Biochemist: A serine at the start of a helix marks the site on this target, a carrier domain-containing protein from Flavobacteriales. The binder is a nanobody, numbered sequentially along its chain.

Target sequence: MENQEEVYEKVYGIIADIAECDVKDLSPDTDLSNEMGVTSLMGLEVLVELERNFEVSLDEEILIKMTTPKDIVAILNEELAN

Starting nanobody: QVQLQESGGGLVQAGGSLRLSCAVSGSISSVDVTGWYRQAPGKQREFVASIIVNGRLYYRDSVKGRFTISRDNAKNTVYLQMNSLKPEDTAVYYCNAKSLVSPNSGGFTSYWGQGTQVTVSS

The two are predicted to dock like this:
Amino acid sequence: MENQEEVYEKVYGIIADIAECDVKDLSPDTDLSNEMGVTSLMGLEVLVELERNFEVSLDEEILIKMTTPKDIVAILNEELAN
Amino acid sequence: QVQLQESGGGLVQAGGSLRLSCAVSGSISSVDVTGWYRQAPGKQREFVASIIVNGRLYYRDSVKGRFTISRDNAKNTVYLQMNSLKPEDTAVYYCNAKSLVSPNSGGFTSYWGQGTQVTVSS
């Protein structure tokens, strides 16, 4: 298992950079689209950065599951276990 | 429907260069992300580089400074210029394109090429 604090820190950093927001405004339950203005294109950028940082390959349906940082971390934990 | 065809692979000595091309059938402007992945025997496919339709570029840390991704919209082609090649870069290189299903749905479609072999001898 990856250190969960480190996983969240990386995820928050990626989101904050792409959405141009402060990591302090993010929590596990933050609705990225409705609260942070993450567009579908920004979501693709987040997906690409997740693939880069975690060395995983993410499927087409993952983008619609990426509602909150907690959702993203759950996806990553599943991909890294395989 | 998008189809991708890679070319430009081959055998090269360490320290050498190659330029990979990915020809995109249809308009390349209809895709939102294009990029390159690679897979060595017995390893998982790994991210190499991507270019977003907004112009942002992303690189795997181990290739940053050596590889350059670019797009030529007039030719419907994505390039990967690979300089200072190392034996560790030996892999099949795959072109990838991602297109949003719709602006509001959050889904995307991913397209893959057949791959082109890059072999870097010491």
């Amino acid at each position: 298992m990856e250190n969960q604090e480190e996983v969240y820190e990386k995820v928050y950093g990626i989101i904050a950079d792409i959405a141009e927001c402060d990591v302090k405004d993010l929590s596990p339950d933050t609705d990225l689209s409705n609260e942070m203005g993450v567009t579908s294109l920004m979501g693709l950028e987040v997906l690409v950065e997740l693939e880069r940082n975690f060395e995983v390959s993410l499927d087409e349906e993952i983008l619609i599951k990426m509602t909150t940082p907690k959702d993203i971390v759950a996806i990553l934990n599943e991909e890294l276990a395989n | 429907q998008v189809q991708l065809q890679e070319s430009g692979g081959g055998l090269v000595q360490a320290g050498g260069s190659l330029r990979l091309s990915c020809a995109v059938s249809g308009s390349i402007s209809s895709v939102d992300v294009t990029g390159w992945y690679r897979q060595a025997p017995g390893k998982q496919r790994e991210f190499v580089a991507s270019i977003i339709v907004n112009g942002r570029l992303y690189y795997r840390d181990s290739v940053k400074g050596r590889f350059t991704i670019s797009r030529d919209n007039a030719k419907n082609t994505v390039y990967l210029q690979m300089n200072s090649l190392k034996p560790e870069d030996t892999a099949v290189y795959y072109c990838n394109a991602k297109s949003l299903v719709s602006p509001n749905s959050g889904g995307f479609t991913s397209y893959w090429g057949q791959g082109t072999q890059v072999t870097v001898s010491s």

How do they meet?

Structural biologist: The nanobody's CDR3 reaches that serine, target S40, and the nearby L44, while CDR2 and the framework face target E45, V48, E49 and E51. Every structure and binding outcome here comes from prediction, not measurement.

Biochemist: With the starting nanobody as the current lead, judge L100V+S105G: does binding drop?

Structural biologist: No, predicted binding holds steady, so the lead stays. In CDR3, the smaller V100 keeps leucine's contacts with target S40 and L44. G105 trades a graze of target I64 for a backbone hydrogen bond to S40, with no net benefit.

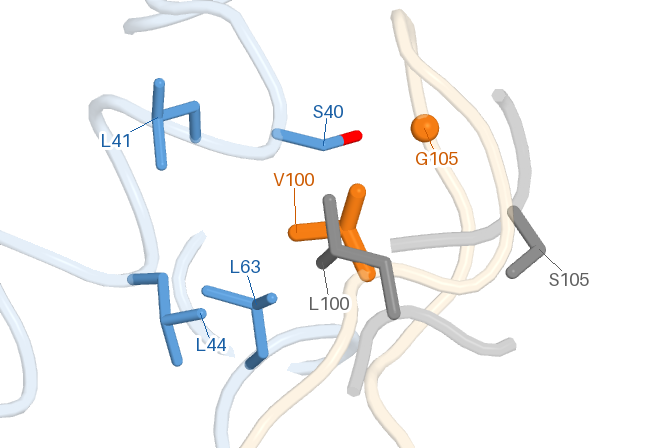
L100V+S105G beside target S40, L41, L44 and L63, with old side chains gray, new ones orange and target residues blue. Dashes in these pictures mark polar contacts in a single prediction; the text counts only contacts that most of the models share.

Biochemist: Does the S50N+R56P mutant hold the target more tightly?

Structural biologist: Seemingly not; its predicted grip loosens sharply, with no reliable pose. In CDR2, S50 only brushes target V48, but R56 forms salt bridges with target D17 and E45. Proline removes that charge and may distort the loop, though N50 could share the blame.

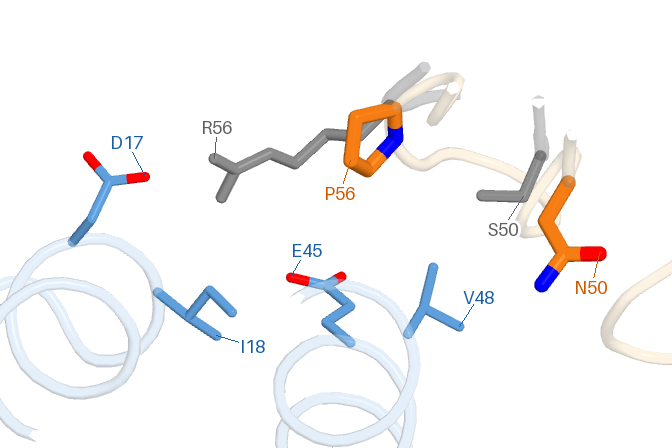
S50N+R56P near target D17, I18, E45 and V48.

Biochemist: Explain what V33W+Y58T does to binding.

Structural biologist: It impairs predicted binding and leaves the pose uncertain. V33 in CDR1 rests on target L44, where tryptophan may not fit. Y58 in CDR2 hydrogen-bonds to target E45 and lies against V48 and E49, a span threonine probably cannot cover.

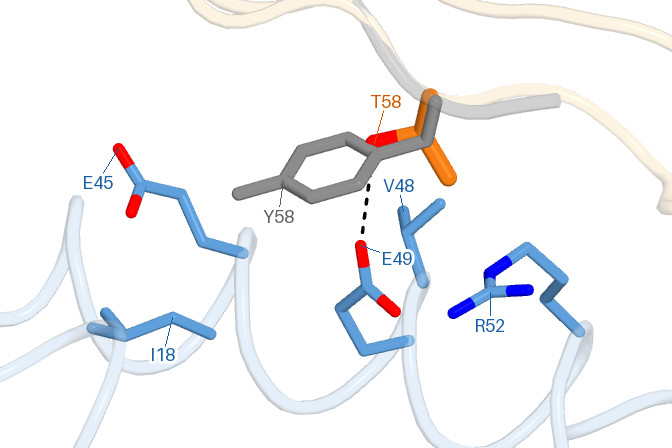
Y58T near target I18, E45, V48, E49 and R52.

Biochemist: If L100Y+N104S were built, would it beat the current lead?

Structural biologist: Probably not; it is predicted to fall short, without a dependable pose. N104 in CDR3 hardly reaches target S40, whereas L100 nestles against S40 and L44, so crowding by tyrosine is my guess.

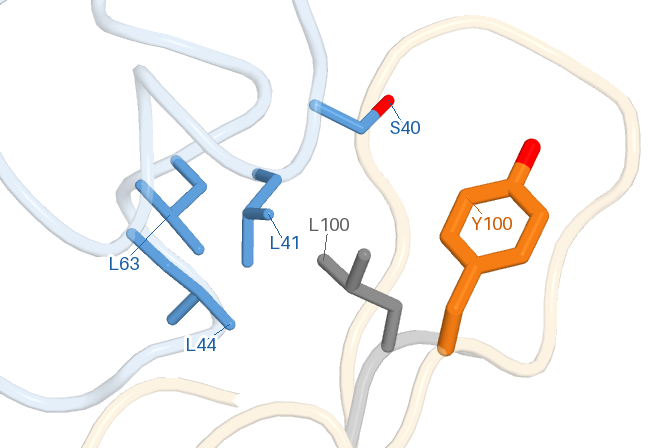
L100Y near target S40, L41, L44 and L63.

Biochemist: Is L100N+G106W a stronger binder?

Structural biologist: No, it is predicted to bind about as well, and is not kept. N100 hydrogen-bonds to target S40 but gives up L44. In CDR3, W106 replaces glycine's backbone hydrogen bond to target I64 with packing on S33, V38, G43 and L63. Gains and losses may cancel.

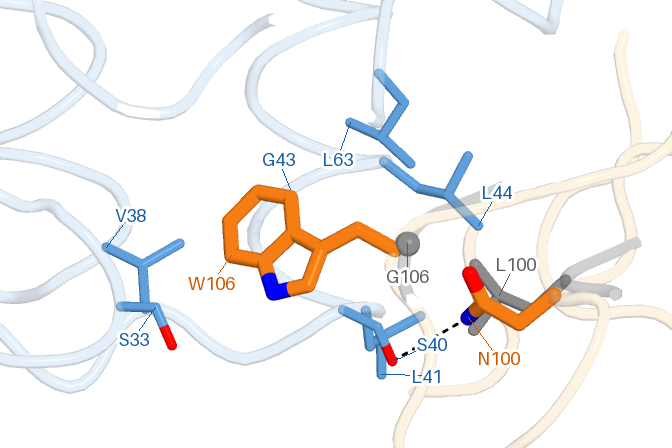
L100N+G106W among target S33, V38, S40, L41, G43, L44 and L63.

Biochemist: Judge Y58W+K98Y: does binding drop?

Structural biologist: Yes, in the model it drops. W58 reaches target I18 but loses the hydrogen bond to E45. In CDR3, Y98 lies against target L44, L47 and V48, but only hydrogen-bonds to E51 where lysine made a salt bridge. Extra packing apparently cannot repay those polar losses.

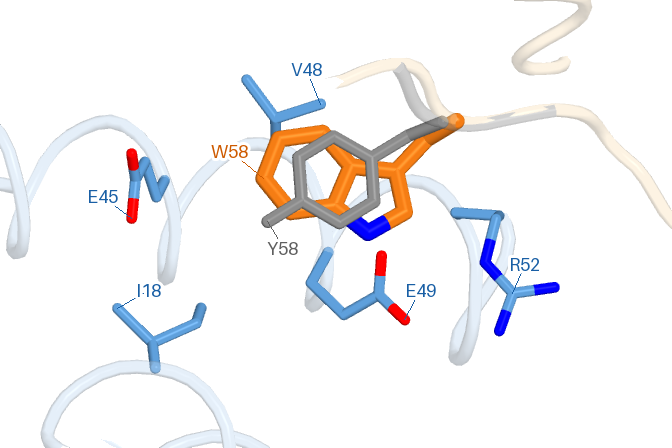
Y58W beside target I18, E45, V48, E49 and R52.

Biochemist: Does D32F+S50W hold on more tightly?

Structural biologist: Seemingly not; its modelled grip is far looser, and no pose is trustworthy. D32 in CDR1 skims target L41 and L44, and S50 skims V48. Those hydrophobic neighbours might suit aromatic rings, but there may be no room.

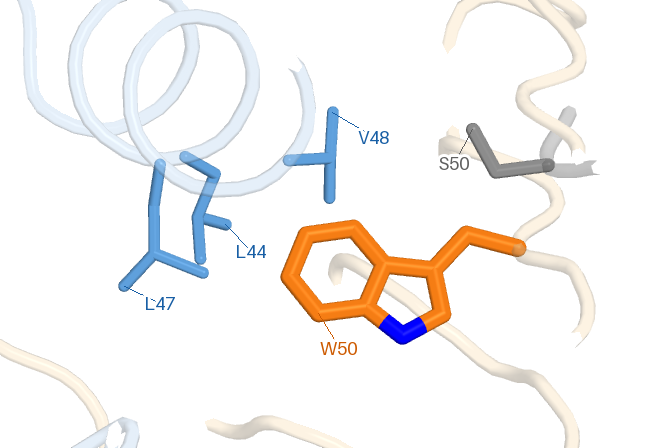
S50W near target L44, L47 and V48.

Biochemist: What does Y58I+K98N do to binding?

Structural biologist: It weakens predicted binding. I58 still meets target V48 and E49 but cannot hydrogen-bond to E45. N98 loses the salt bridge to target E51 and just brushes L44. Leaving both glutamates without those partners is the likely cost.

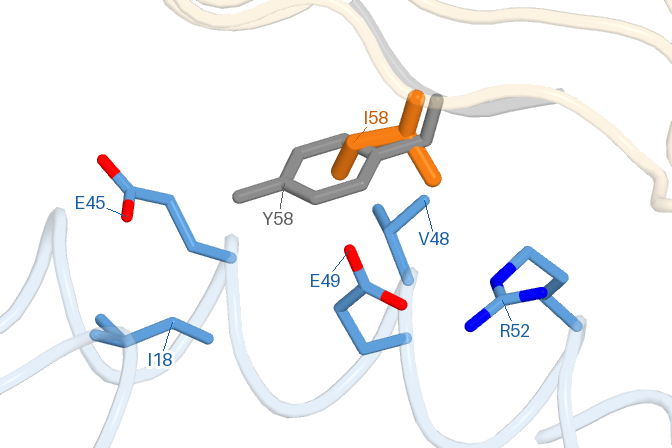
Y58I beside target I18, E45, V48, E49 and R52.

Biochemist: Would N104D+G106F beat the current lead if it were built?

Structural biologist: Most likely, yes; it is predicted to bind better and becomes the current lead. D104, like asparagine, scarcely touches target S40. F106 spreads across target S33, T39, S40, L63 and I64, a surface glycine has no side chain to cover. That plausibly outweighs the salt bridge lost between nanobody R56 and target D17, though neither mutation appears alone.

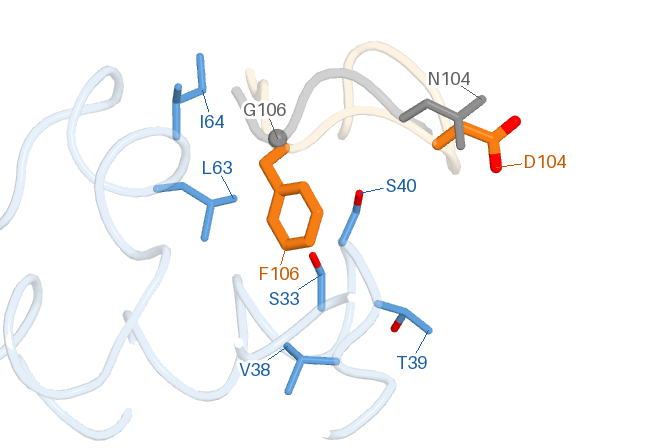
N104D+G106F among target S33, V38, T39, S40, L63 and I64.

Biochemist: Is D32F+D104N a stronger binder?

Structural biologist: No, it is predicted to be much weaker, with no settled pose. D32 only grazes target L41 and L44, and D104 grazes S40. Since N104 merely restores the starting residue, and both mutants with F32 fare very badly, I suspect the ring.

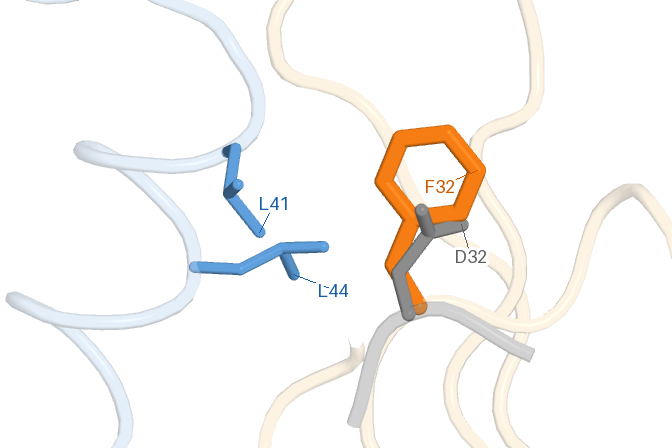
D32F near target L41 and L44.

Biochemist: Judge Y58Q+Y59W: does binding drop?

Structural biologist: Yes, predicted binding drops. Q58 hydrogen-bonds to target E49, but tyrosine's packing there and its bond to E45 are gone, which may be the cause. Next door in CDR2, W59 stays as marginal to target R52 as Y59.

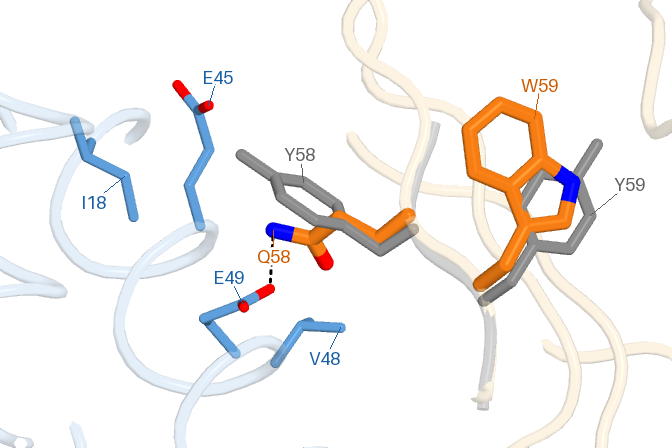
Y58Q+Y59W near target I18, E45, V48 and E49.

Biochemist: Does G107E+T109H grip more tightly?

Structural biologist: Seemingly yes; predicted binding improves, making this the current lead. Both positions lie in CDR3, at the rim of the interface. E107 brushes target L63 as well as the I64 that glycine skims, and H109, like threonine, hardly meets target E60. These contacts do not explain the gain.

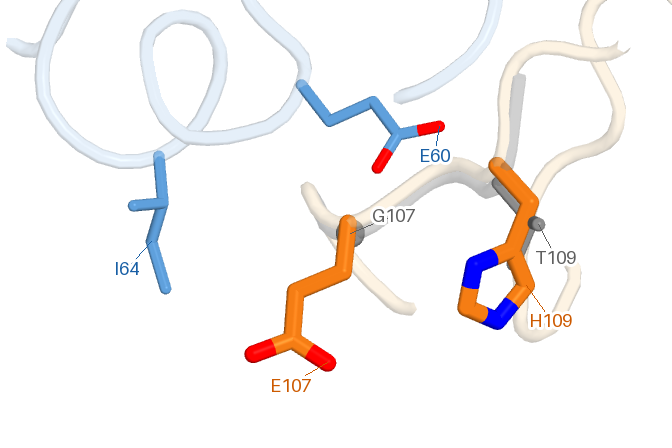
G107E+T109H near target E60 and I64.

Biochemist: Explain the effect of K98R+F108L.

Structural biologist: It leaves predicted binding about unchanged, so the lead stands. K98 now rests on target L44 and V48, whereas R98 forms a salt bridge with E51 and a hydrogen bond to the target's L58 backbone. In CDR3, L108 keeps target L44, E60 and L63 but loses L47. Nanobody F106 also loses a backbone bond to target I64, perhaps offsetting the gains.

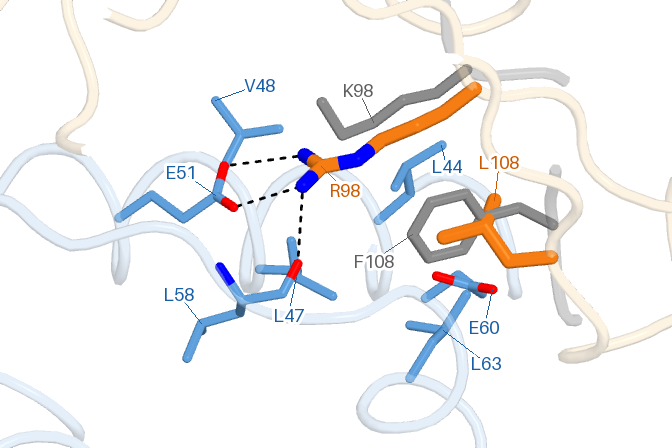
K98R+F108L among target L44, L47, V48, E51, L58, E60 and L63.

Biochemist: Suppose D32H+E107D were built. Would it beat the current lead?

Structural biologist: Probably not; it is expected to fall short. H32 presses on target L41, which aspartate only skims, while nanobody L100 loses its contact there, suggesting competition for space. The shorter D107 loses glutamate's light touch on target L63 and I64.

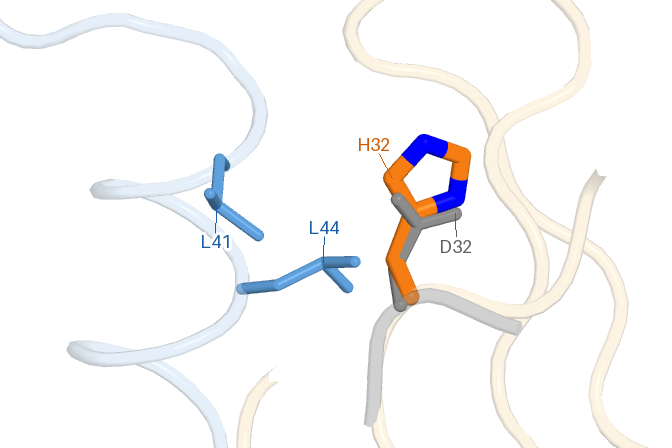
D32H beside target L41 and L44.

Biochemist: Is V33A+F108L a stronger binder?

Structural biologist: Yes, it is predicted to be stronger and becomes the current lead. A33 still meets target L44, and L108 again gives up L47 while holding L44, E60 and L63. Nanobody L100 loses target L41 and L44, but framework Y37 and R45 gain target S57, and F47 gains E51. Smaller side chains may let the framework settle closer, although F108L brings the same framework contacts alongside K98R with no improvement.

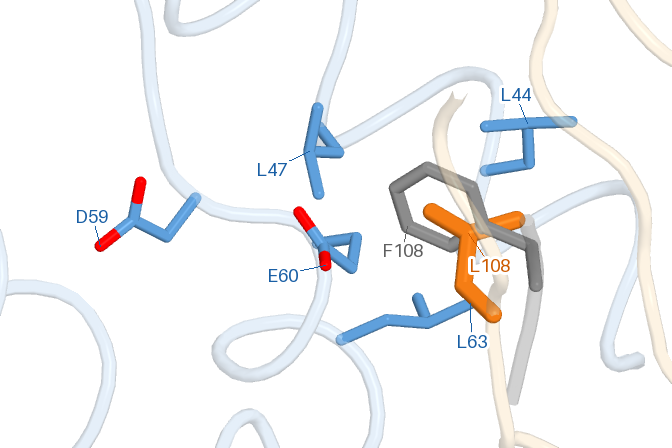
F108L beside target L44, L47, D59, E60 and L63.

Biochemist: Judge Y58K+K98R: does binding drop?

Structural biologist: No, predicted binding climbs, and this is now the current lead. K58 keeps contact with target V48 and replaces tyrosine's hydrogen bond to E45 with salt bridges to E45 and E49. R98 exchanges lysine's packing on target L44 for links to E51 and the L58 backbone. Both suit this acidic face, and I cannot divide the credit.

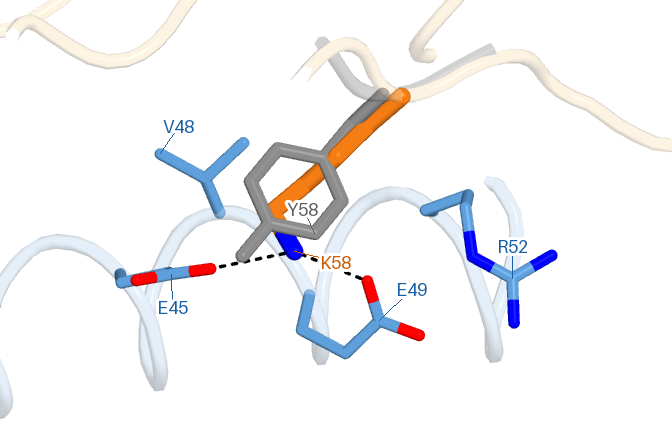
Y58K beside target E45, V48, E49 and R52.

Biochemist: Does K58R+R98E hold the target more tightly?

Structural biologist: Seemingly not; its predicted grip slackens greatly. R58 keeps a salt bridge to target E49 but loses E45. E98 rests on target L44, forfeiting both E51 and the L58 backbone. Putting a negative charge near E51 is probably the larger problem.

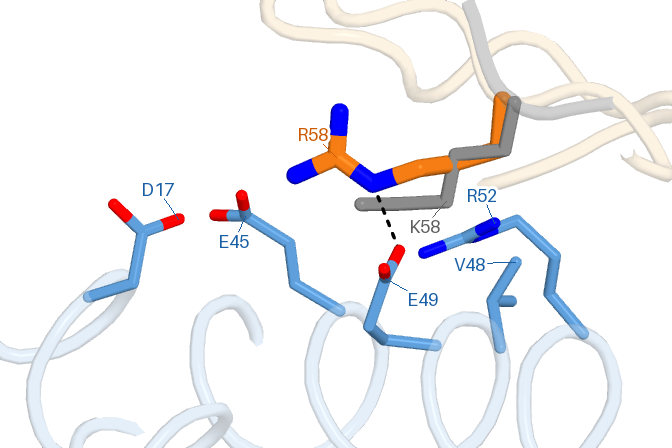
K58R near target D17, E45, V48, E49 and R52.

Biochemist: What does I52Y+F106A do to binding?

Structural biologist: It badly impairs predicted binding, leaving no credible pose. I52 in CDR2 sits on target V48, where tyrosine could clash. Alanine cannot cover what F106 does across target S33, T39, S40, L63 and I64. Either could be responsible.

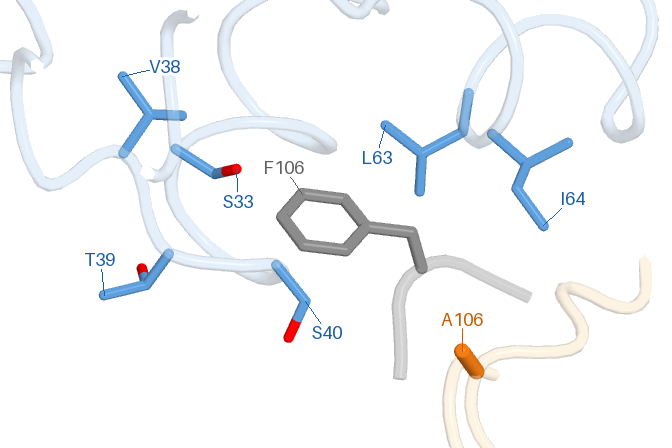
F106A laid onto the earlier design's pose, near target S33, V38, T39, S40, L63 and I64.

Biochemist: Which design comes out best overall?

Structural biologist: The one carrying V33A+Y58K+K98R+N104D+G106F+G107E+F108L+T109H. It is predicted to bind far better than the start, with a confidently modelled interface.

Final nanobody: QVQLQESGGGLVQAGGSLRLSCAVSGSISSVDATGWYRQAPGKQREFVASIIVNGRLKYRDSVKGRFTISRDNAKNTVYLQMNSLKPEDTAVYYCNARSLVSPDSFELHSYWGQGTQVTVSS

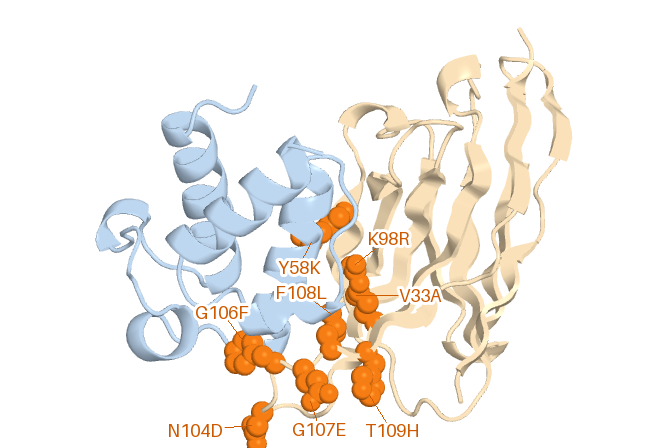
The whole final complex, with the target pale blue, the nanobody pale orange and side chains that differ from the start as orange spheres.

Biochemist: So what does this target want from a binder?

Structural biologist: The predictions favor positive charge facing its glutamates: nanobody R56 and K58 at target E45, K58 also at E49, and R98 at E51. In the framework, R60 pairs with target E55 and D61 with target R52, while Y37 and F47 lie against the helix.

They also favor hydrophobic side chains of the right size. F106 covers the patch between target S40 and I64, compact A33 and L108 meet target L44, and nanobody I52 and V53 meet target V48 and L41. Nanobody position 100 tolerates valine or asparagine in the pairs tried.

Since the mutations come in pairs, individual blame is inferred. Still, the predictions argue against rings at nanobody positions 32, 33, 50, 52 and 100, proline at 56, and uncharged replacements for tyrosine at 58. They also discourage losing the positive charge at 98 or shrinking F106 to alanine.